# Edits to an antibody Fv against a bacterial methyltransferase type 11

The target was a bacterial methyltransferase type 11: MYSAKDFYNQFWNNSEDGHFHDFHFKWPLVQDLVKGTKKINVLDYGCGDGSYIEGILKVNPKIKPYGIDISKIAINRAHKNIPNGTFFVQGDDKKIPLKNKSIDLVLAMDVIEHVFYADRVINEFGRIIKPGGTLFLSTPYHGLIKNLLISLRYFDQVFDPTKAHIRFFTKKTLYKLLNNAGFNVIKSGYYGRFYPIPRAMYVVCEKVK

The starting antibody Fv, numbered sequentially along each chain, was: VH: QVQLQESGPGLVKPSETLSLTCTVSGFSIIKRYYHWVRQAPGKGLEWLGVISYDGDTQYNTPFTSRLTISVDTSKNQFSLKLSSVTAADTAVYYCAREGGGSIKHWGQGTLVTVSS VL: EIVLTQSPDFQSVTPKEKVTITCRASQSIYGFLHWYQQKPDQSPKLLIKHADKLLSGIPSRFSGSGSGTDFTLTINSLEAEDAATYYCQQSDKSPFTFGQGTKLEIK

Predicted structure:
Amino acid sequence: MYSAKDFYNQFWNNSEDGHFHDFHFKWPLVQDLVKGTKKINVLDYGCGDGSYIEGILKVNPKIKPYGIDISKIAINRAHKNIPNGTFFVQGDDKKIPLKNKSIDLVLAMDVIEHVFYADRVINEFGRIIKPGGTLFLSTPYHGLIKNLLISLRYFDQVFDPTKAHIRFFTKKTLYKLLNNAGFNVIKSGYYGRFYPIPRAMYVVCEKVK
Amino acid sequence: QVQLQESGPGLVKPSETLSLTCTVSGFSIIKRYYHWVRQAPGKGLEWLGVISYDGDTQYNTPFTSRLTISVDTSKNQFSLKLSSVTAADTAVYYCAREGGGSIKHWGQGTLVTVSS
Amino acid sequence: EIVLTQSPDFQSVTPKEKVTITCRASQSIYGFLHWYQQKPDQSPKLLIKHADKLLSGIPSRFSGSGSGTDFTLTINSLEAEDAATYYCQQSDKSPFTFGQGTKLEIK
């Protein structure tokens, strides 16, 4: 029997410590969100070994971080790295174990393309984020021009069924998912390469209601 | 367990291109950052640049016009090319793997001499 | 670009003494500073990451402290094998930069 939990536990068993890909692009965006902020309750959804949380605490020690990951191995590393952090081992099939309107900022970096219940997870972000609170989300970019260019040379590499990506988001489909869950996108951008073939997109959202 | 090994010519003529390859073993280079750092004889460490596994690069400012870092994931390798070299480019060149902003895994280094 | 300035450039020290090396950044790098040891004809070896986190396998006589712009590497009781050149490195902003180095020699 092979589950998503087993897949990510094996991944983390085989991974050394350190930053994953895109850290150099994503970290400045995260740093800007947390430096000097009064939004101290921060959840990293899909936190891995806690590398973003560790950096966040170096920038703003007032932050009270929460981390969730499906991999117990990753969470054990996160707790070792951040002994006073609050961490949960949990998949996308359960409610986030946090109270309504309790979180100022949710970070969901390169997670939503791996979850089975994307709309349920986004609705849970809506539940736990305070009014006026922030969702930062990043995911691989998919668009017509980029996907045509990829199809000419790298089709099998991008659409490899042995990788953990089970969903592909365009800007339009991502915005629709977010808007349906009560989020308003207030800032967005791309990183990796250049438009129209960026590697990833990100959004900064505000909870409206 | 992760091992990095530099390879390439140890002698390069002035005005030519210095070319080095780093072979990563013990783990796939996928999903990580890899660096080139050099050290001129008797001098300190000089950061040259970084590449992600899918080819995104950042270069140190003095080298942006002469330096190309590339990656070949099928061979588990990344490479450095430095064009228009002079004697000032004589150094030990290290390839390395990033560990959370720090550089934890270093190759043994290879001396490249620029001489006529 | 963030300039890292180490002090001193060179120090001749007696075994068992406490040694302090400083690294000053030209702007805040928060805690994203790392310390390396390099012995002759060897690759640099990471000692401390993120200002104060000692790597596994590094002797406990090494410690790091600081945040913002001022950082310190301390060797609490110098051993003969600690004769080496020490570098600081920042990872707050690209390009990554190194300090100029501090060479320790045994008297």
């Amino acid at each position: 029997m092979y589950s998503a939990k087993d897949f990510y536990n094996q991944f983390w068993n085989n991974s050394e410590d350190g930053h994953f890909h895109d850290f150099h692009f994503k970290w400045p965006l995260v740093q800007d969100l947390v430096k000097g902020t009064k939004k101290i309750n921060v959840l990293d959804y899909g936190c891995g070994d806690g590398s973003y949380i560790e950096g966040i605490l170096k920038v703003n020690p007032k932050i009270k971080p929460y981390g969730i990951d499906i991999s117990k191995i990753a969470i054990n590393r996160a707790h070792k790295n951040i002994p006073n952090g609050t961490f949960f081992v949990q998949g996308d099939d359960k409610k986030i174990p946090l109270k309504n309107k309790s979180i100022d900022l949710v970070l969901a970096m390169d997670v939503i393309e791996h979850v089975f219940y994307a709309d349920r997870v986004i609705n849970e972000f809506g539940r736990i984020i305070k009014p006026g609170g922030t969702l930062f989300l990043s995911t691989p970019y998919h668009g017509l021009i980029k996907n045509l260019l990829i199809s000419l040379r790298y089709f099998d590499q991008v659409f490899d069924p042995t990788k953990a990506h089970i969903r592909f988001f365009t800007k339009k489909t991502l915005y629709k998912l977010l808007n349906n869950a009560g989020f308003n996108v207030i800032k967005s951008g791309y990183y990796g390469r250049f438009y129209p073939i960026p590697r990833a997109m990100y959004v900064v959202c505000e909870k409206v209601k | 367990q992760v091992q990095l090994q530099e390879s390439g010519p140890g002698l390069v003529k002035p005005s030519e291109t210095l070319s080095l390859t780093c072979t990563v073993s013990g783990f796939s280079i996928i999903k990580r950052y890899y660096h080139w750092v050099r050290q001129a004889p008797g001098k300190g460490l000089e950061w040259l640049g970084v590449i992600s596994y899918d080819g995104d690069t950042q270069y140190n400012t003095p080298f942006t016009s002469r330096l190309t870092i590339s990656v070949d994931t099928s061979k588990n390798q990344f490479s450095l090319k430095l064009s228009s070299v002079t004697a000032a480019d004589t150094a030990v060149y290290y390839c390395a793997r990033e560990g959370g902003g720090s550089i934890k895994h270093w190759g043994q280094g290879t001396l490249v001499t620029v001489s006529s | 670009e963030i300039v890292l300035t180490q002090s001193p450039d060179f120090q001749s020290v007696t075994p068992k003494e406490k040694v302090t090396i400083t690294c000053r950044a030209s702007q805040s790098i928060y805690g994203f500073l790392h310390w390396y040891q390099q012995k002759p004809d060897q690759s640099p070896k990471l000692l401390i990451k993120h200002a104060d986190k000692l790597l596994s396998g590094i002797p406990s006589r090494f410690s790091g402290s600081g945040s913002g712009t001022d950082f310190t590497l301390t060797i609490n009781s110098l051993e003969a094998e600690d004769a080496a050149t020490y570098y600081c490195q920042q990872s707050d902003k690209s390009p990554f930069t190194f300090g100029q180095g501090t060479k320790l020699e045994i008297k």

All structures and outcomes here were computed by a predictive model rather than measured, and real binding may differ.

## Round 1: light Tyr30→Lys

With light Tyr30→Lys, in CDR-L1, the Fv was predicted to bind far worse than the starting design, which remained the incumbent. The tyrosine had rested against target Val59, whereas the lysine variant could not be placed reliably on the target. Target Lys35 and Lys58 lay nearby, so the added positive charge may have been repelled.

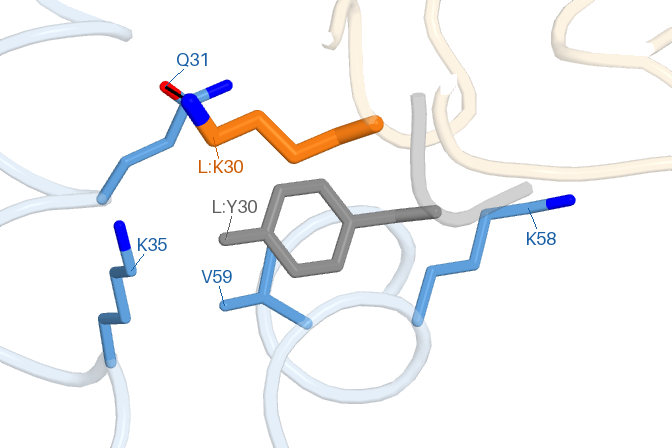
Light Tyr30→Lys, with the old side chain in gray, the new one in orange, and target Gln31, Lys35, Lys58 and Val59 in blue. Throughout, dashed lines are the polar contacts of just the one model drawn; the description keeps to bonds found in a majority of the models.

## Round 2: heavy Glu98→Gln

Heavy Glu98→Gln, in CDR-H3, made the modelled interaction much weaker. The glutamate had lain against target His24 and hydrogen-bonded to it, and without it no dependable arrangement of the complex emerged. Glutamine has nearly the same size and shape, which suggested that the charge mattered, perhaps because a carboxylate is the stronger hydrogen-bond acceptor for a histidine.

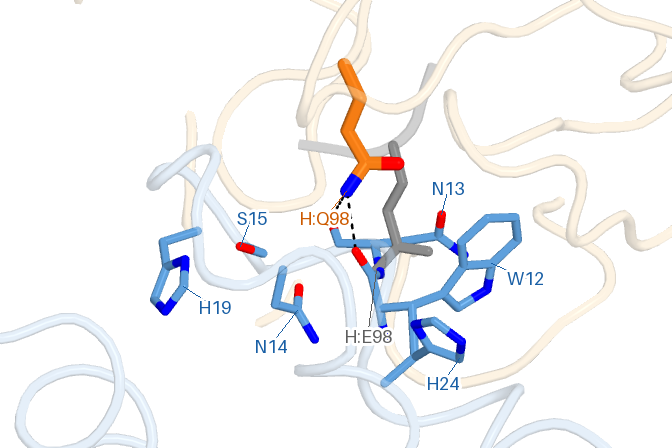
Heavy Glu98→Gln, shown with target residues including Ser15, His19 and His24.

## Round 3: heavy Asp56→Glu and Glu98→Asp

Heavy Asp56→Glu in CDR-H2 was paired with heavy Glu98→Asp, and the predicted effect was strongly negative. In the incumbent, heavy Asp56 had formed a salt bridge with target Arg199, hydrogen-bonded to the backbone of target Arg193 and touched target Phe25, while heavy Glu98 held target His24. The variant's binding geometry was uncertain.

Both edits preserved charge, but one lengthened a side chain by a methylene group and the other shortened one. Reach therefore seemed to matter at one or both sites, although the blame could not be divided.

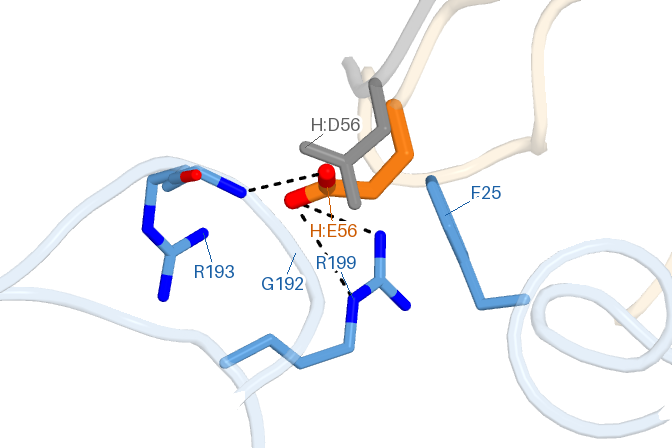
Heavy Asp56→Glu beside target Phe25, Gly192, Arg193 and Arg199.

## Round 4: heavy Arg97→Asp and Gly100→Ser

A variant carrying heavy Arg97→Asp and Gly100→Ser, both in CDR-H3, was predicted to bind worse than the incumbent. The arginine's salt bridge with target Glu16 disappeared, and the aspartate found no lasting partner. The serine leaned on target Phe20, where the glycine had only grazed target Gly18 and His19. Elsewhere, target His21 lost its backbone hydrogen bond with heavy Lys31 and its packing with heavy Tyr33, and light Phe32 left target Lys58.

Placing an acid near target Glu16 and Asp17 was a plausible cause, though the serine could also have contributed.

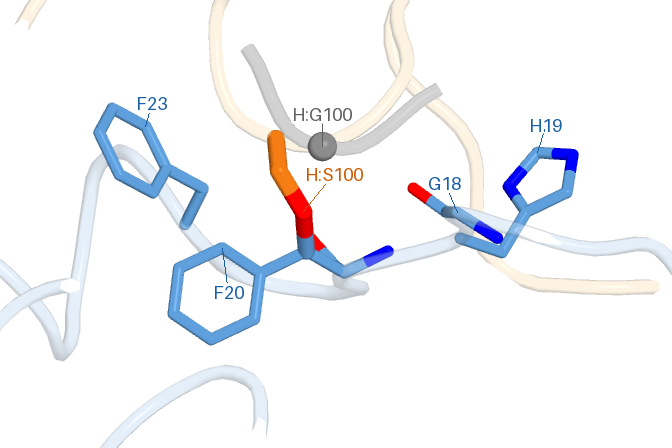
Heavy Gly100→Ser with target Gly18, His19, Phe20 and Phe23.

## Round 5: heavy Arg97→Tyr

After heavy Arg97→Tyr, the modelled interaction became far weaker. Tyrosine could not reproduce the salt bridge with target Glu16, and the model gave no trustworthy placement for the Fv. Because the aspartate variant had also lacked that bridge and suffered less, the bulk of a rigid ring may have been an additional burden.

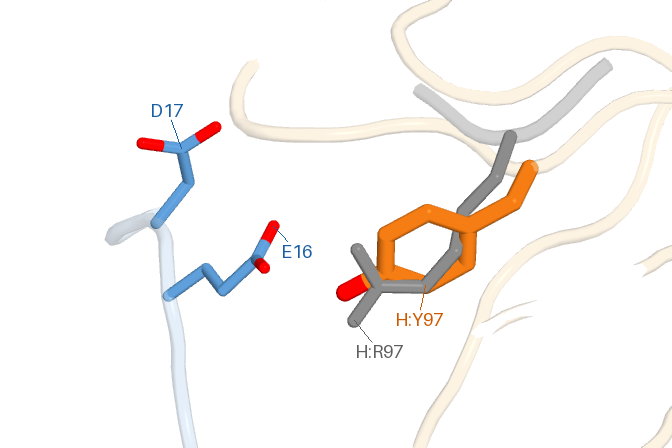
Heavy Arg97→Tyr next to target Glu16 and Asp17.

## Round 6: heavy Glu98→Asn and light Lys93→Thr

Together, heavy Glu98→Asn and light Lys93→Thr had a large negative predicted effect. Light Lys93, in CDR-L3, had made no persistent contact with the target, while heavy Glu98 had bonded to target His24. The new complex was too uncertain for its contacts to be read. Asparagine lacks both the charge and the length of glutamate, so round 2 made it the likelier cause, without clearing the threonine.

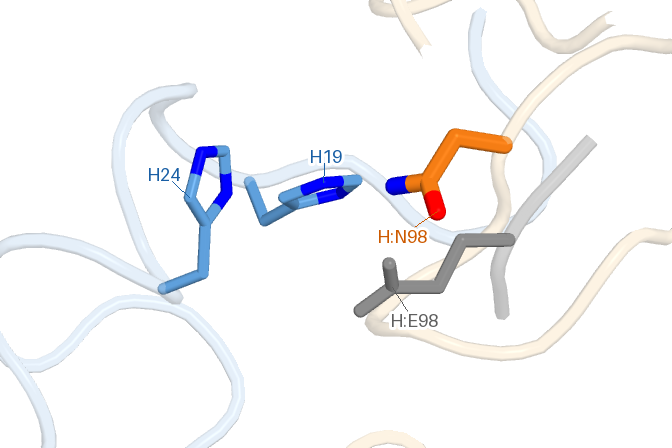
Heavy Glu98→Asn with target His19 and His24.

## Round 7: light Asp52→Asn

Light Asp52→Asn, in CDR-L2, gave an Fv that was predicted to bind much worse. The aspartate had formed a salt bridge with Lys58 on a target helix, and with the amide in its place no clear binding mode was found. As in round 2, removing a charge while keeping the shape was costly, which pointed to the ion pair as an important anchor.

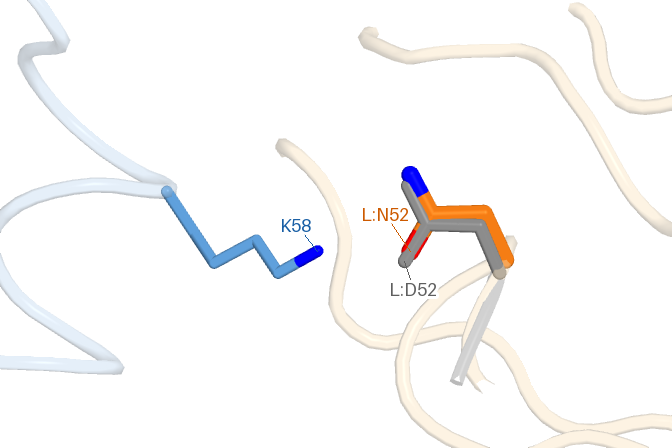
Light Asp52→Asn and target Lys58.

## Round 8: heavy Arg97→Thr and His105→Lys

Under the CDR-H3 edits heavy Arg97→Thr and His105→Lys, the modelled interaction got weaker, leaving the starting design as the incumbent. Both original residues had engaged target Glu16, the arginine by a salt bridge and the histidine by a hydrogen bond, and neither replacement kept a stable contact. Heavy Arg32 gained packing against target Glu16, but heavy Lys31 lost its backbone hydrogen bond with target His21. A positive charge elsewhere in the loop apparently could not stand in for the arginine, although the two edits were not separated.

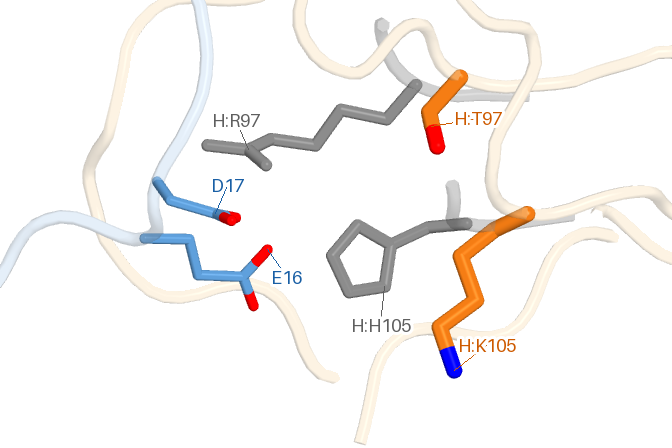
Heavy Arg97→Thr and His105→Lys with target Glu16 and Asp17.

## Round 9: heavy His35→Leu and Gly99→Ser

With heavy His35→Leu in CDR-H1 and heavy Gly99→Ser in CDR-H3, the Fv was predicted to bind far better, and it became the incumbent. The glycine had merely brushed target Asp17 and Gly18, whereas the serine hydrogen-bonded to target Asp17 and packed against target Phe20. Heavy Gln58 also gained packing and a hydrogen bond with target His24.

A small hydroxyl-bearing side chain seemed well matched to this acidic target loop. Heavy position 35 had no regular contact with the target before or after, but leucine might have helped by adjusting the binder's own packing, so the gain belonged to the pair.

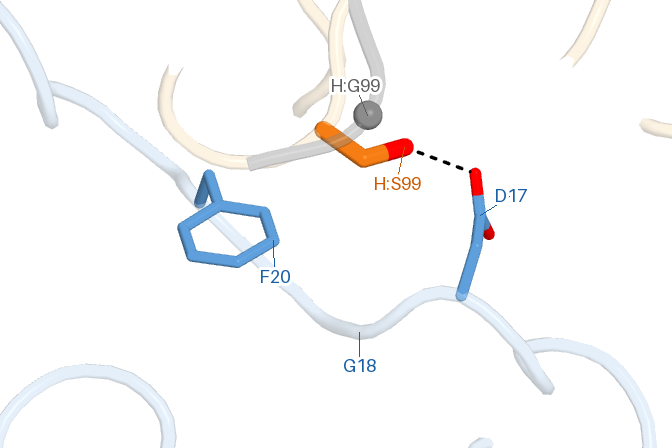
Heavy Gly99→Ser beside target Asp17, Gly18 and Phe20.

## Round 10: heavy Ser99→Pro

The predicted effect of heavy Ser99→Pro was strongly negative, and the serine was kept. Proline still touched target Asp17 but lost the hydrogen bond to it, along with the contact with target Phe20. Packing also lapsed between heavy Tyr33 and target Phe23 and between heavy Glu98 and target His24, although heavy Asp56 gained some against target Arg199. Proline has no hydrogen-bond donor and restricts the backbone, so it may have reshaped the loop as well as removing a bond.

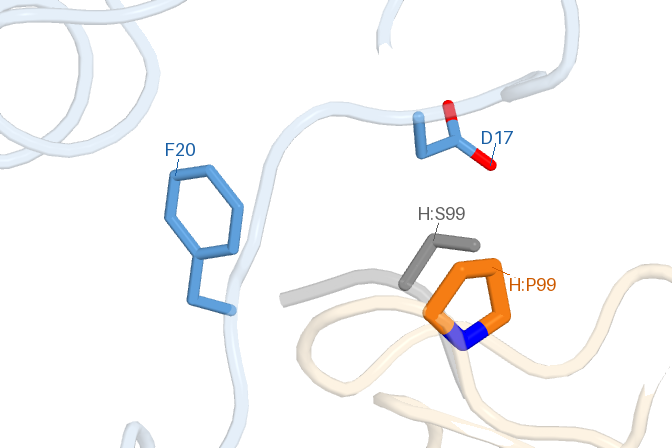
Heavy Ser99→Pro with target Asp17 and Phe20.

## Round 11: heavy Val50→Asn

Heavy Val50→Asn, in CDR-H2, made the modelled interaction stronger and was carried forward. Both the old and the new residue made only glancing contact with target His24, and heavy Gln58 lost its hydrogen bond and packing with that same histidine. The contacts did not explain the improvement.

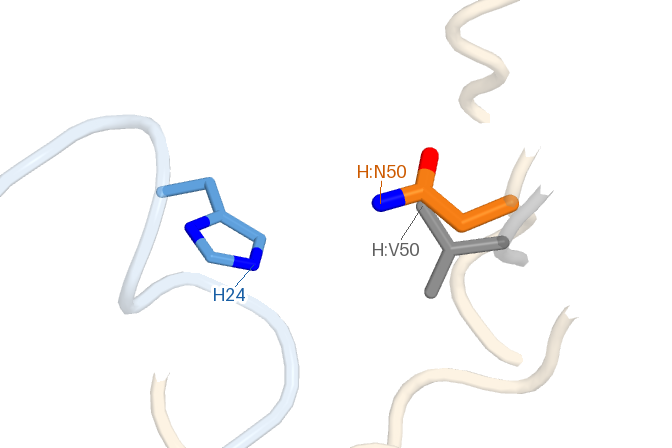
Heavy Val50→Asn near target His24.

## Round 12: heavy Gly101→Phe

The variant with heavy Gly101→Phe, in CDR-H3, was predicted to bind better and replaced the incumbent. Where the glycine had scarcely reached target His24, the phenyl ring settled against Phe23, Trp27 and Gly55, all in target helices. It probably filled unused nonpolar space, with two aromatic neighbours and room left by the target glycine's lack of a side chain.

Elsewhere, heavy Asp54 gained a hydrogen bond to target His21, heavy Gln58 packed against target His24 again, and light Lys49 formed a salt bridge with target Glu54. Heavy Arg32 gave up a hydrogen bond to the backbone of target His19.

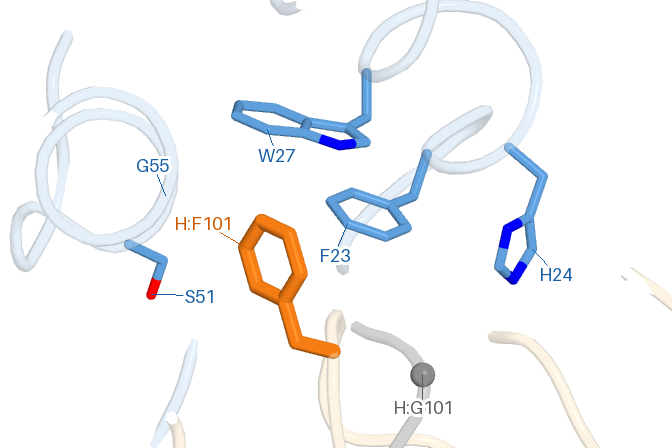
Heavy Gly101→Phe with target Phe23, His24, Trp27, Ser51 and Gly55.

## Round 13: light Tyr30→Gln

Light Tyr30→Gln left the modelled interaction about the same, and the incumbent kept its tyrosine. Glutamine maintained the packing against target Val59 and added a hydrogen bond to target Gln31, while light Asp92 lost its own bond to that residue, so the changes may have cancelled. An aromatic ring was apparently dispensable here. This supported charge as the trouble with lysine in round 1, although that edit was made on an earlier design.

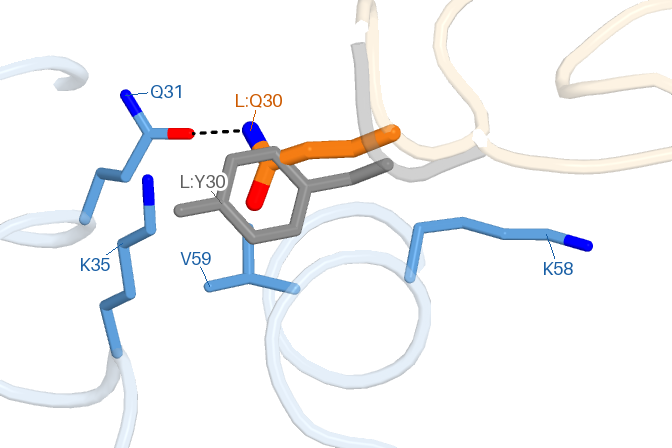
Light Tyr30→Gln with target Gln31, Lys35, Lys58 and Val59.

## Round 14: light Asp92→Thr

For light Asp92→Thr, in CDR-L3, the predicted effect was roughly neutral, and the incumbent stayed. The aspartate's hydrogen bond to target Gln31 vanished, and threonine made no consistent contact in its place. That bond seemed to contribute little, a reminder that a contact can appear in a model without being needed.

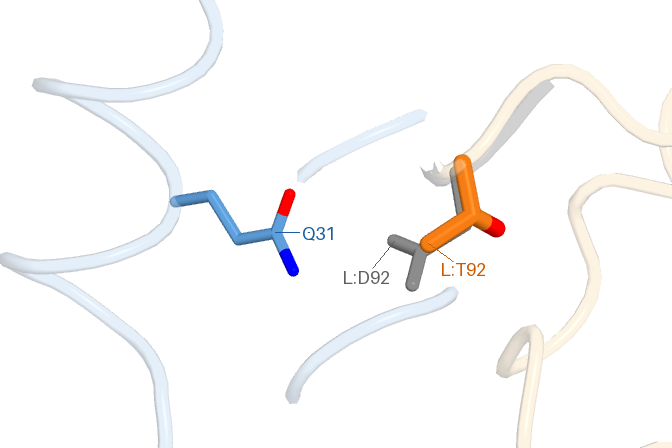
Light Asp92→Thr and target Gln31.

## The best design

The best design overall came from round 12 and was predicted to bind far better than the start, with a confidently modelled interface. It carried heavy His35→Leu, Val50→Asn, Gly99→Ser and Gly101→Phe, with the light chain unchanged.

Its sequence was: VH: QVQLQESGPGLVKPSETLSLTCTVSGFSIIKRYYLWVRQAPGKGLEWLGNISYDGDTQYNTPFTSRLTISVDTSKNQFSLKLSSVTAADTAVYYCARESGFSIKHWGQGTLVTVSS VL: EIVLTQSPDFQSVTPKEKVTITCRASQSIYGFLHWYQQKPDQSPKLLIKHADKLLSGIPSRFSGSGSGTDFTLTINSLEAEDAATYYCQQSDKSPFTFGQGTKLEIK

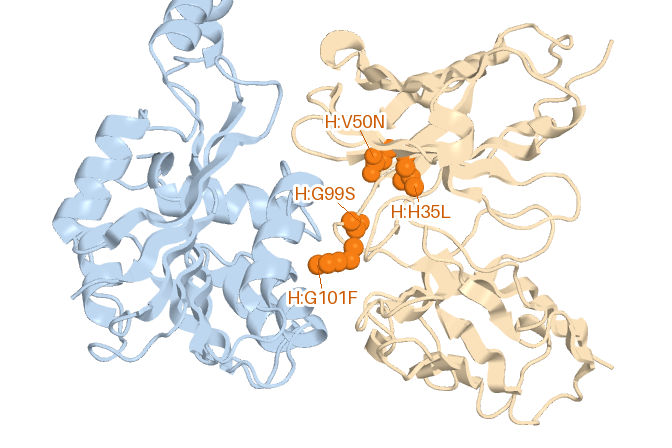
The whole final complex, with the target in pale blue, the binder in pale orange and the side chains that differ from the start as orange spheres.

## What the predictions favored

The predictions favored precisely placed charges. The clearest cases were glutamate at heavy 98 for target His24 and aspartate at light 52 for target Lys58. Arginine was preferred at heavy 97, where it paired with target Glu16 at the start and target Asp17 in the final design. Heavy Asp54 and Asp56 formed salt bridges with target Arg199, and light Lys49 and Lys53 with target Glu54, though none of these was edited alone.

Side chains in place of two CDR-H3 glycines were also favored: a serine at heavy 99, introduced along with leucine at heavy 35, to bond with target Asp17, and a phenylalanine at heavy 101 to meet target Phe23 and Trp27. Heavy Tyr33 and light Phe32, never varied, supplied further aromatic packing. Asparagine was preferred to valine at heavy 50 for no evident reason, while light 30 tolerated glutamine and light 92 tolerated threonine.

The predictions argued against neutralizing heavy Glu98 or light Asp52, replacing heavy Arg97, changing the lengths of the acids at heavy 56 and 98 together, and placing proline at heavy 99 or lysine at light 30.